A glutamine stood out from a helix of Aliarcobacter lysozyme, and the starting design, a helical minibinder of 63 residues, sat close around it. All structures and outcomes described here came from a model's predictions, and none was measured in an experiment.

The target's sequence was: MSAIEIVLPFTAQSEGFSKTVYKCPAGFDTIGYGRNIQANPLNQDELKSIGATTSTSKTSYQVSEEIAKTWLKKELERVKNALSKELSFFDKLDDVRQAILIDMAYNMGIKGLLSFKNTLKLISDGKYVEASINMEQSNWYKQVKTRAKKLCEAMKTGILK

The starting binder's sequence was: MSSDHAFSLPRIAEALLDRGHPEEARRAAEAFKEIMAELGGDGRSEFDEFLDELAAEIDEALA

The two are predicted to dock like this:
């Protein structure tokens, strides 16, 4: 399976789905699979896909799970392409290790992931057990709990469940 | 409340800043700092250096 085929169901499950707009804990409008619509507003094609226009109130948006997964897949592809450009070793990684980095960057942002320089160096050297241990020492691991535990296990084993 | 969403706040802050919404960016960045303070983190990391740079960019946009 490709990295996108591996990561899409994992990120979707980790984010959870909402058909309607809700407030995230920090008070931002969120819909679908964790899409913050202030930070990542819908473009015209996306508005059309949910039967909305630029005059439609953001709080009244509704999205099907099928369409929300389409949005998520495109964003994960964008993240993958950015990581390929930013990390010289990225394209040489197996699909599972690519998927791990894609999910982390979707969660914390590309620049946020790039700040994990020690972990990324270990990954580039093929030291996946050491990389997993390094990831477990981060505040990200403590904060993100179950999602981070699964990613750290997959870093060691090469299998993302 | 899941704590998974907290680590998205610096990403959200950066995106809001890039779109010209520095007040909202500040709110997201400050919310993250409050959550991390409650975790009782010890010492600075490379991620903290990234956060400092982001905060400086937000402050400049608000000046």

That glutamine was the target's Gln143. The binder's Phe7, in its first helix, lay against it and against the target's Asn139, Trp140 and Val144. Further along that helix, Arg11 hydrogen-bonded to the backbone of the target's Tyr106 and Asn107. The binder's first and second helices met at the target's Phe28, on a strand, while its third lay over the target's Lys111 and Gly112. Each mutant carried one replacement in the binder and was compared with the current lead, initially the starting design.

I35K, in the second helix, scored about level with the start. Ile35 had only grazed the target's Gln143, and the lysine made no lasting contact. A flexible, charged side chain was probably tolerated because so little of the interface depended on this position. The replacement was set aside.

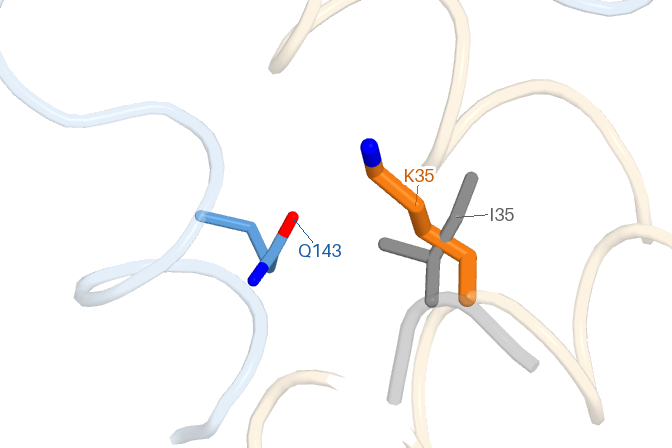
I35K is shown near the target's Gln143, with the old side chain in gray, the new one in orange and target residues in blue. Here and below, any dashes link polar atoms that lie close in one sampled model; the discussion ignores those that don't recur across predictions.

H5N, in the loop before the first helix, was predicted to bind more tightly. His5 had brushed the target's Glu15 and Pro25, whereas the smaller asparagine had no steady partner. Elsewhere, the binder's Arg27 gained a hydrogen bond to the backbone of the target's Ala26, and its Phe47 reached the target's Phe116. Removing the ring may have let the binder settle differently, though the contacts at position 5 did not explain the gain. This mutant became the current lead.

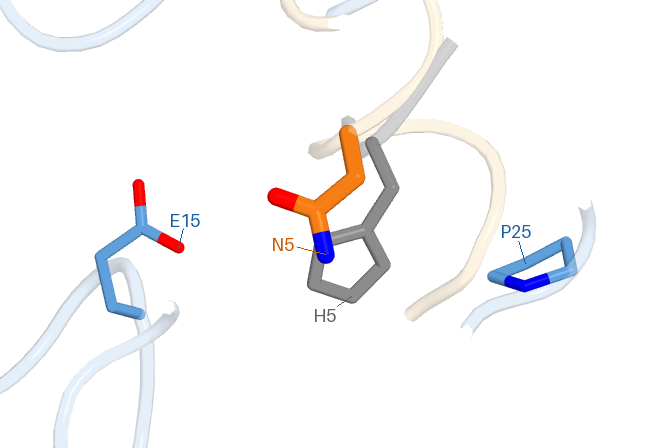
H5N is shown with the target's Glu15 and Pro25.

E24N, in the second helix, scored far below the current lead. Glu24 had lightly touched the target's Phe28 and Gln38. The shorter, neutral asparagine rested against Phe28, while across the site the binder's Phe7 lost the target's Asn139. These modest shifts did not readily account for so large a drop. Glu24 stayed.

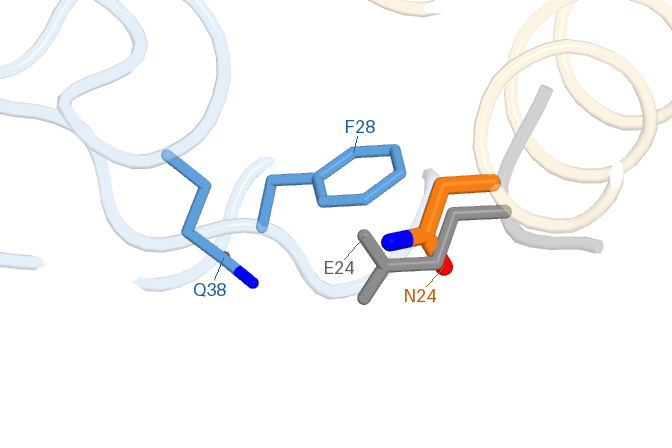
E24N is shown beside the target's Phe28 and Gln38.

G41I, in the loop between the second and third helices, was predicted to stabilize the complex. Glycine, with no side chain, had made no steady contact. Isoleucine lay against the target's Asn139, Lys142 and Gln143, and the backbone of the binder's Gly43 gained a hydrogen bond to Asn139, although the binder's Glu46 lost touch with the target's Lys117. Polar residues such as lysine and glutamine have hydrocarbon stems, and covering them with a branched, nonpolar group probably supplied the benefit. Ile41 joined Asn5 in the current lead.

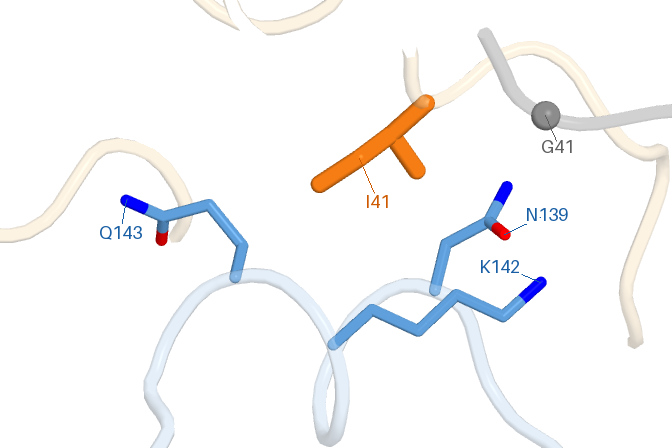
G41I is shown with the target's Asn139, Lys142 and Gln143.

With R27Y, in the second helix, the predicted effect was neutral. Arg27 had leaned on the target's Phe28. Tyrosine kept that contact, also lay against the target's Ala26 and hydrogen-bonded to its backbone. The binder's Phe7 picked up the target's Met108, but its Leu16 lost the target's Gln38. Arginine and tyrosine both offer a flat face to an aromatic ring, which may explain why either served. Arg27 was retained.

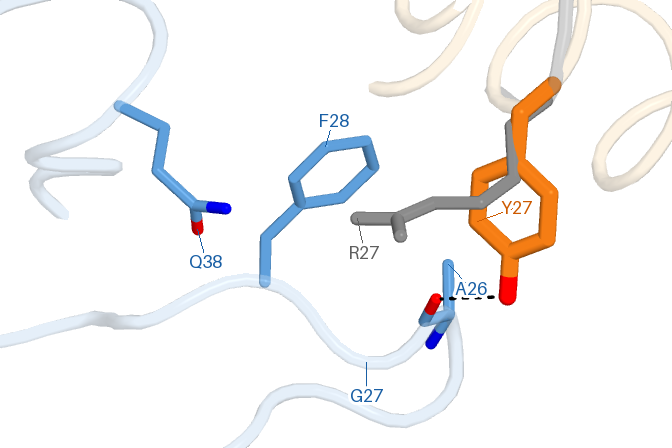
R27Y is shown with the target's Ala26, Gly27, Phe28 and Gln38.

D4L, in the opening loop, left the binder about as likely to bind, by the model. Asp4 had skimmed the target's Pro25, and leucine settled against it, a natural pairing of nonpolar groups. The binder's Phe7 also reached the target's Met108, and its Glu46 hydrogen-bonded to the target's Asn118. These additions brought no clear advantage, and the current lead stood.

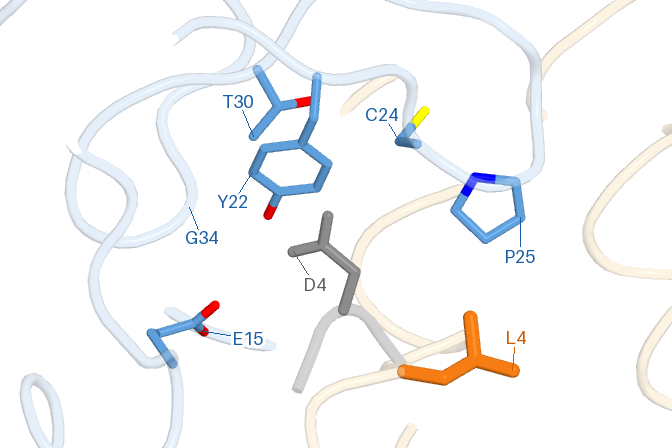
D4L is shown near the target's Glu15, Tyr22 and Pro25.

M36P, in the second helix, was predicted to destabilize the complex severely. Met36 had pressed against the target's Gln143, which proline scarcely reached. The binder's Ala6 lost both its packing and its backbone hydrogen bond with Gln143, and its Phe7 lost the target's Asn139 while gaining Met108. Proline is short and cannot donate the backbone hydrogen bond a helix needs, so it probably both removed a contact and distorted the structure around the glutamine. Met36 stayed.

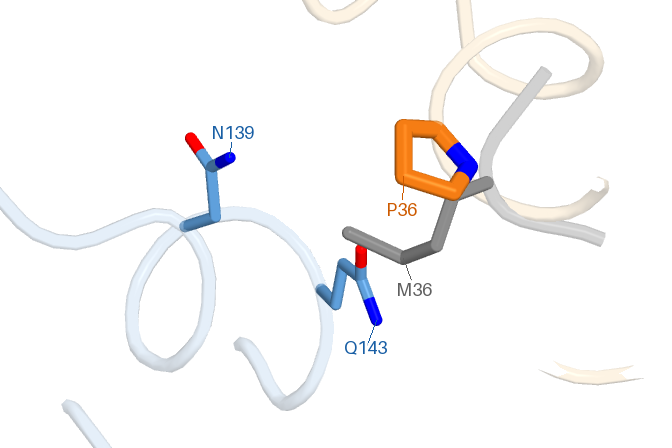
M36P is shown with the target's Asn139 and Gln143.

F7L, in the first helix, made the binder much less likely to bind, by the model. Phenylalanine had spanned the target's Asn139, Trp140, Gln143 and Val144. Leucine kept the other partners but fell short of Asn139. Both side chains are hydrophobic, so the loss suggested that this spot needed the reach and broad face of the ring. Phe7 was kept.

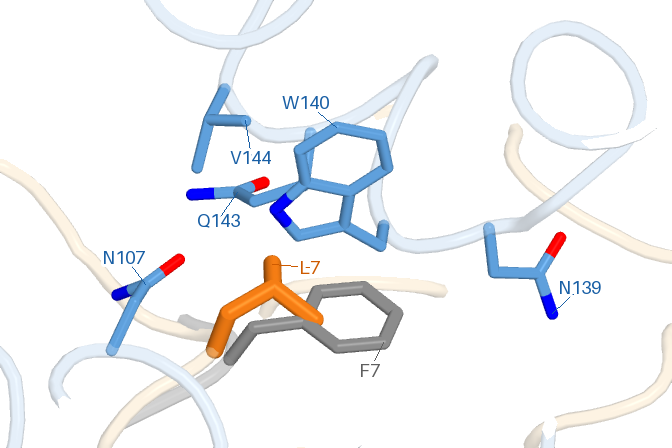
F7L is shown among the target's Asn107, Asn139, Trp140, Gln143 and Val144.

S45D, in the loop leading into the third helix, scored above the current lead. Ser45 had made only glancing contact with the target's Ser138 and Asn139. Aspartate lay against Asn139 and hydrogen-bonded to its backbone, and the binder's Phe7 gained the target's Met108. Asn139 sits at the start of a helix, where exposed backbone NH groups welcome a negative charge, so the carboxylate plausibly acted as a cap. Asp45 was carried forward with Asn5 and Ile41.

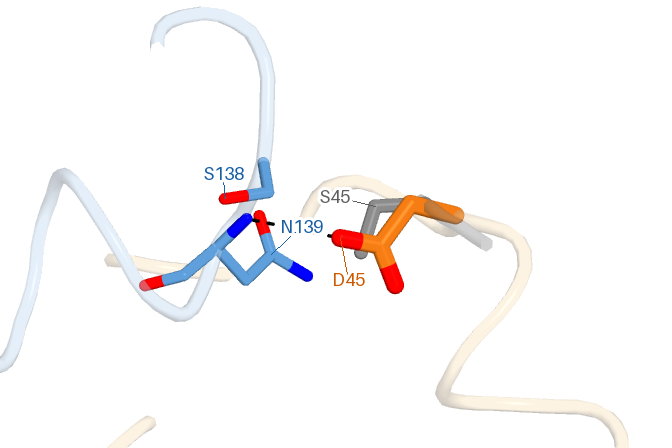
S45D is shown beside the target's Ser138 and Asn139.

F50Y, in the third helix, made no appreciable difference to predicted binding. Both rings lay over the target's Lys111 and Gly112, where glycine's lack of a side chain leaves room for a flat group. The added hydroxyl found no hydrogen-bond partner on the target, and Phe50 remained.

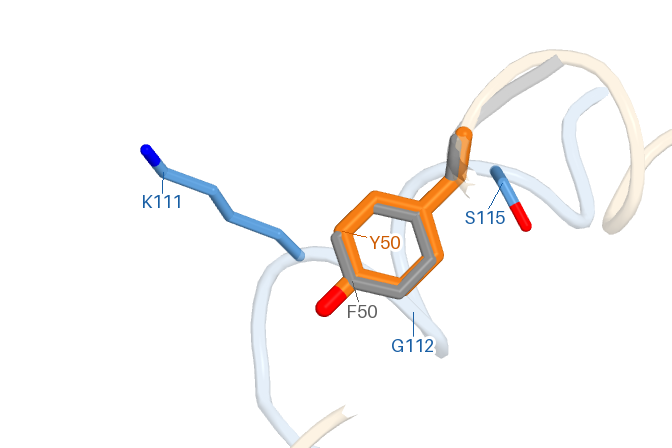
F50Y is shown with the target's Lys111, Gly112 and Ser115.

E24N, tried again now that Ile41 and Asp45 were present, scored about the same as the current lead. As before, asparagine turned a faint touch on the target's Phe28 into a firmer one, but this time the binder's Phe7 held on to the target's Asn139. The new loop contacts may have steadied that side of the interface, though this was not established. The earlier penalty evidently was not a fixed property of the replacement. Glu24 was again retained.

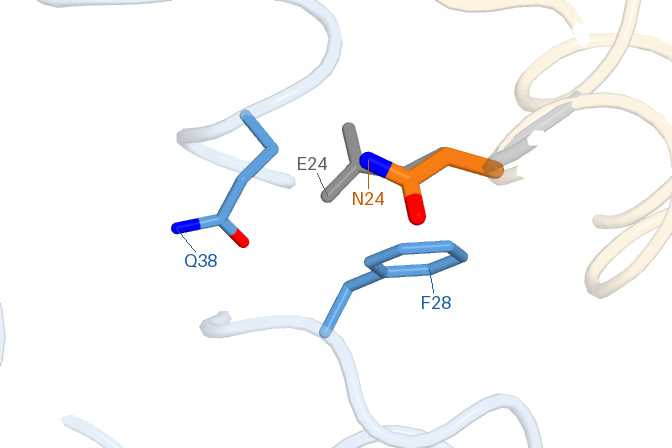
E24N, on the background carrying Ile41 and Asp45, is shown with the target's Phe28 and Gln38.

S3N, in the opening loop, was predicted neither to stabilize nor to destabilize the complex. The backbone of Ser3 had hydrogen-bonded to the target's Gln143. Asparagine lost that bond and just brushed the target's Pro25, while the binder's Glu24 moved closer to the target's Phe28. The bond therefore seemed dispensable, perhaps because the chain end could shift easily. The current lead was unchanged.

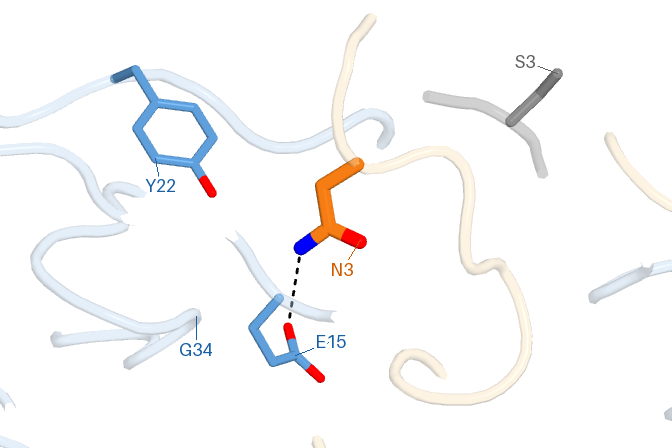
S3N is shown near the target's Glu15, Tyr22 and Gly34, with the old binder laid onto the new pose.

For E14Q, in the first helix, the predicted effect was negligible. Glu14 had formed a salt bridge with the target's Lys111. Glutamine, similar in shape but uncharged, kept the packing and gave up the bridge. Charge pairs open to water often contribute little, which may have been the case here. Glu14 stayed.

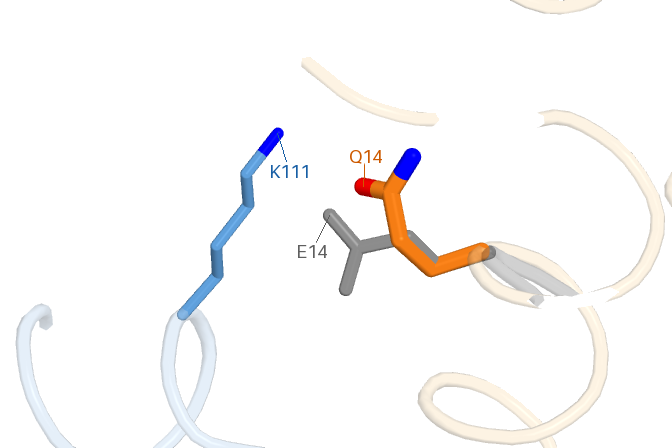
E14Q is shown beside the target's Lys111.

D4N scored on a par with the current lead. In this complex Asp4 had hovered at the edge of the target's Gln143 and Val144, whereas asparagine rested against the target's Arg147. The binder's Arg27 also hydrogen-bonded to the backbone of the target's Ala26. With acidic, amide and nonpolar side chains all faring alike, position 4 appeared permissive, and the aspartate was left in place.

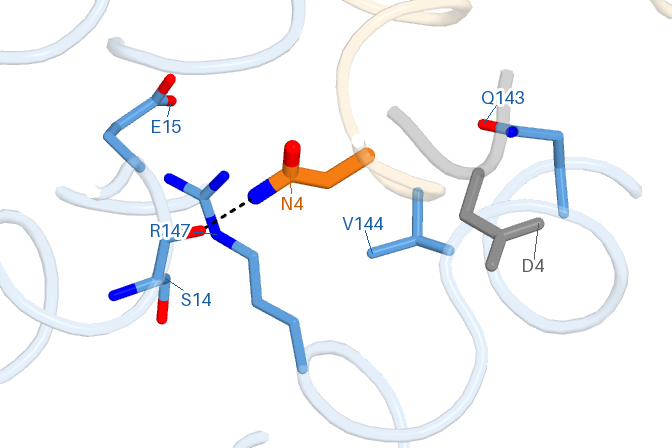
D4N is shown near the target's Gln143, Val144 and Arg147, with the old binder laid onto the new pose.

S3H left the binder no more and no less likely to bind, by the model. Histidine preserved the hydrogen bond from the binder's backbone to the target's Gln143, and its ring added no contact. As with S3N, the side chain at this position seemed to matter little, and Ser3 remained.

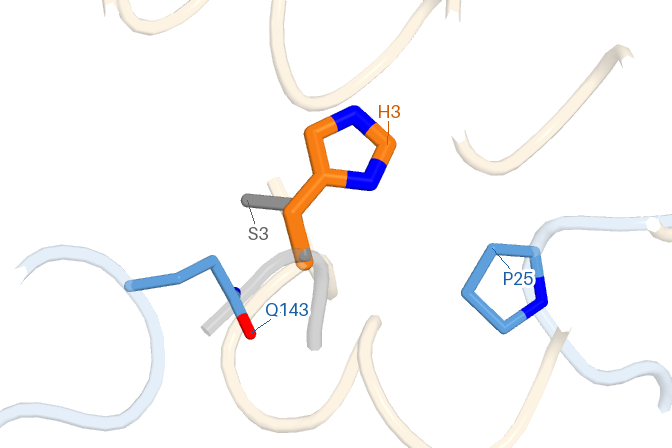
S3H is shown with the target's Pro25 and Gln143.

D45L was predicted to bind far more weakly. Leucine still touched the target's Asn139, but could not make the aspartate's hydrogen bond to its backbone. The binder's Gly43 lost its own bond to Asn139, its Phe7 lost the target's Met108, and its Arg19 lost the target's Ala39. A new salt bridge between the binder's Glu49 and the target's Lys117 did not compensate. Leucine resembles aspartate in shape, so this result, together with the gain over serine, pointed to the carboxylate as the useful feature. Asp45 was kept.

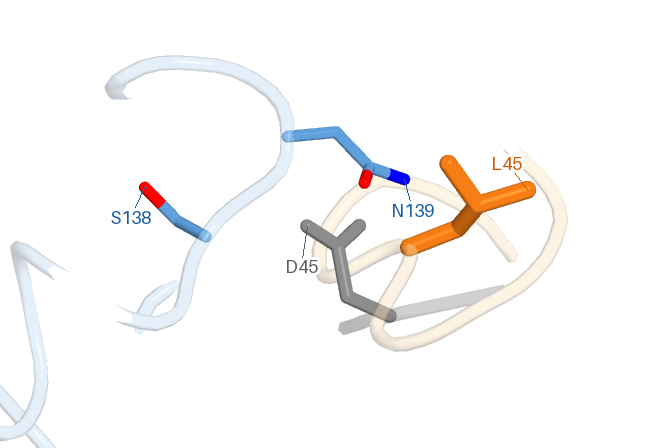
D45L is shown beside the target's Ser138 and Asn139.

The best design overall combined H5N, G41I and S45D. It scored far above the start, and its interface was predicted with confidence.

Its sequence was: MSSDNAFSLPRIAEALLDRGHPEEARRAAEAFKEIMAELGIDGRDEFDEFLDELAAEIDEALA

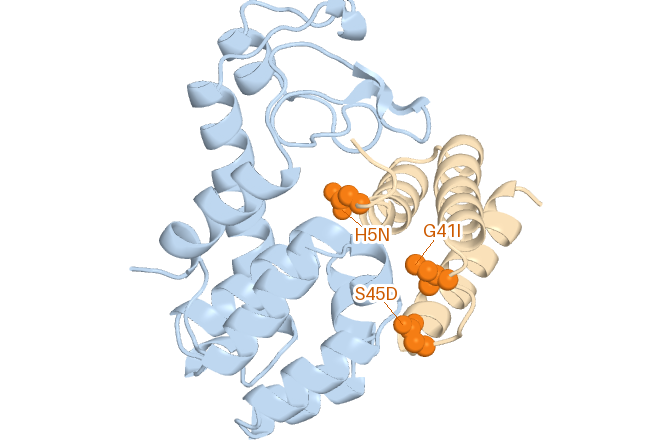
The whole final complex is shown with the target in pale blue, the binder in pale orange and the side chains that differ from the start as orange spheres.

Above all, the predictions favored a binder that gripped the target's helix from Asn139 to Val144. That meant an aromatic ring at binder position 7, a helix-compatible side chain such as Met36 reaching the target's Gln143, a branched hydrophobe at position 41, and a carboxylate at position 45 to meet the backbone of the target's Asn139. Asparagine was preferred to histidine at position 5, apparently for indirect reasons. The binder's Arg11 on the target's backbone, Ile12 and Leu16 on the target's Phe28, and Phe47 over the target's Gly112 also persisted, though they were never varied. Binder positions 3, 4, 14, 27, 35 and 50 tolerated the replacements tried without benefiting, and position 24 depended on its background. The changes to avoid, by the model, were shrinking Phe7 to leucine, putting proline in the helix at position 36, and trading the hydrogen bond of Asp45 for nonpolar contact alone.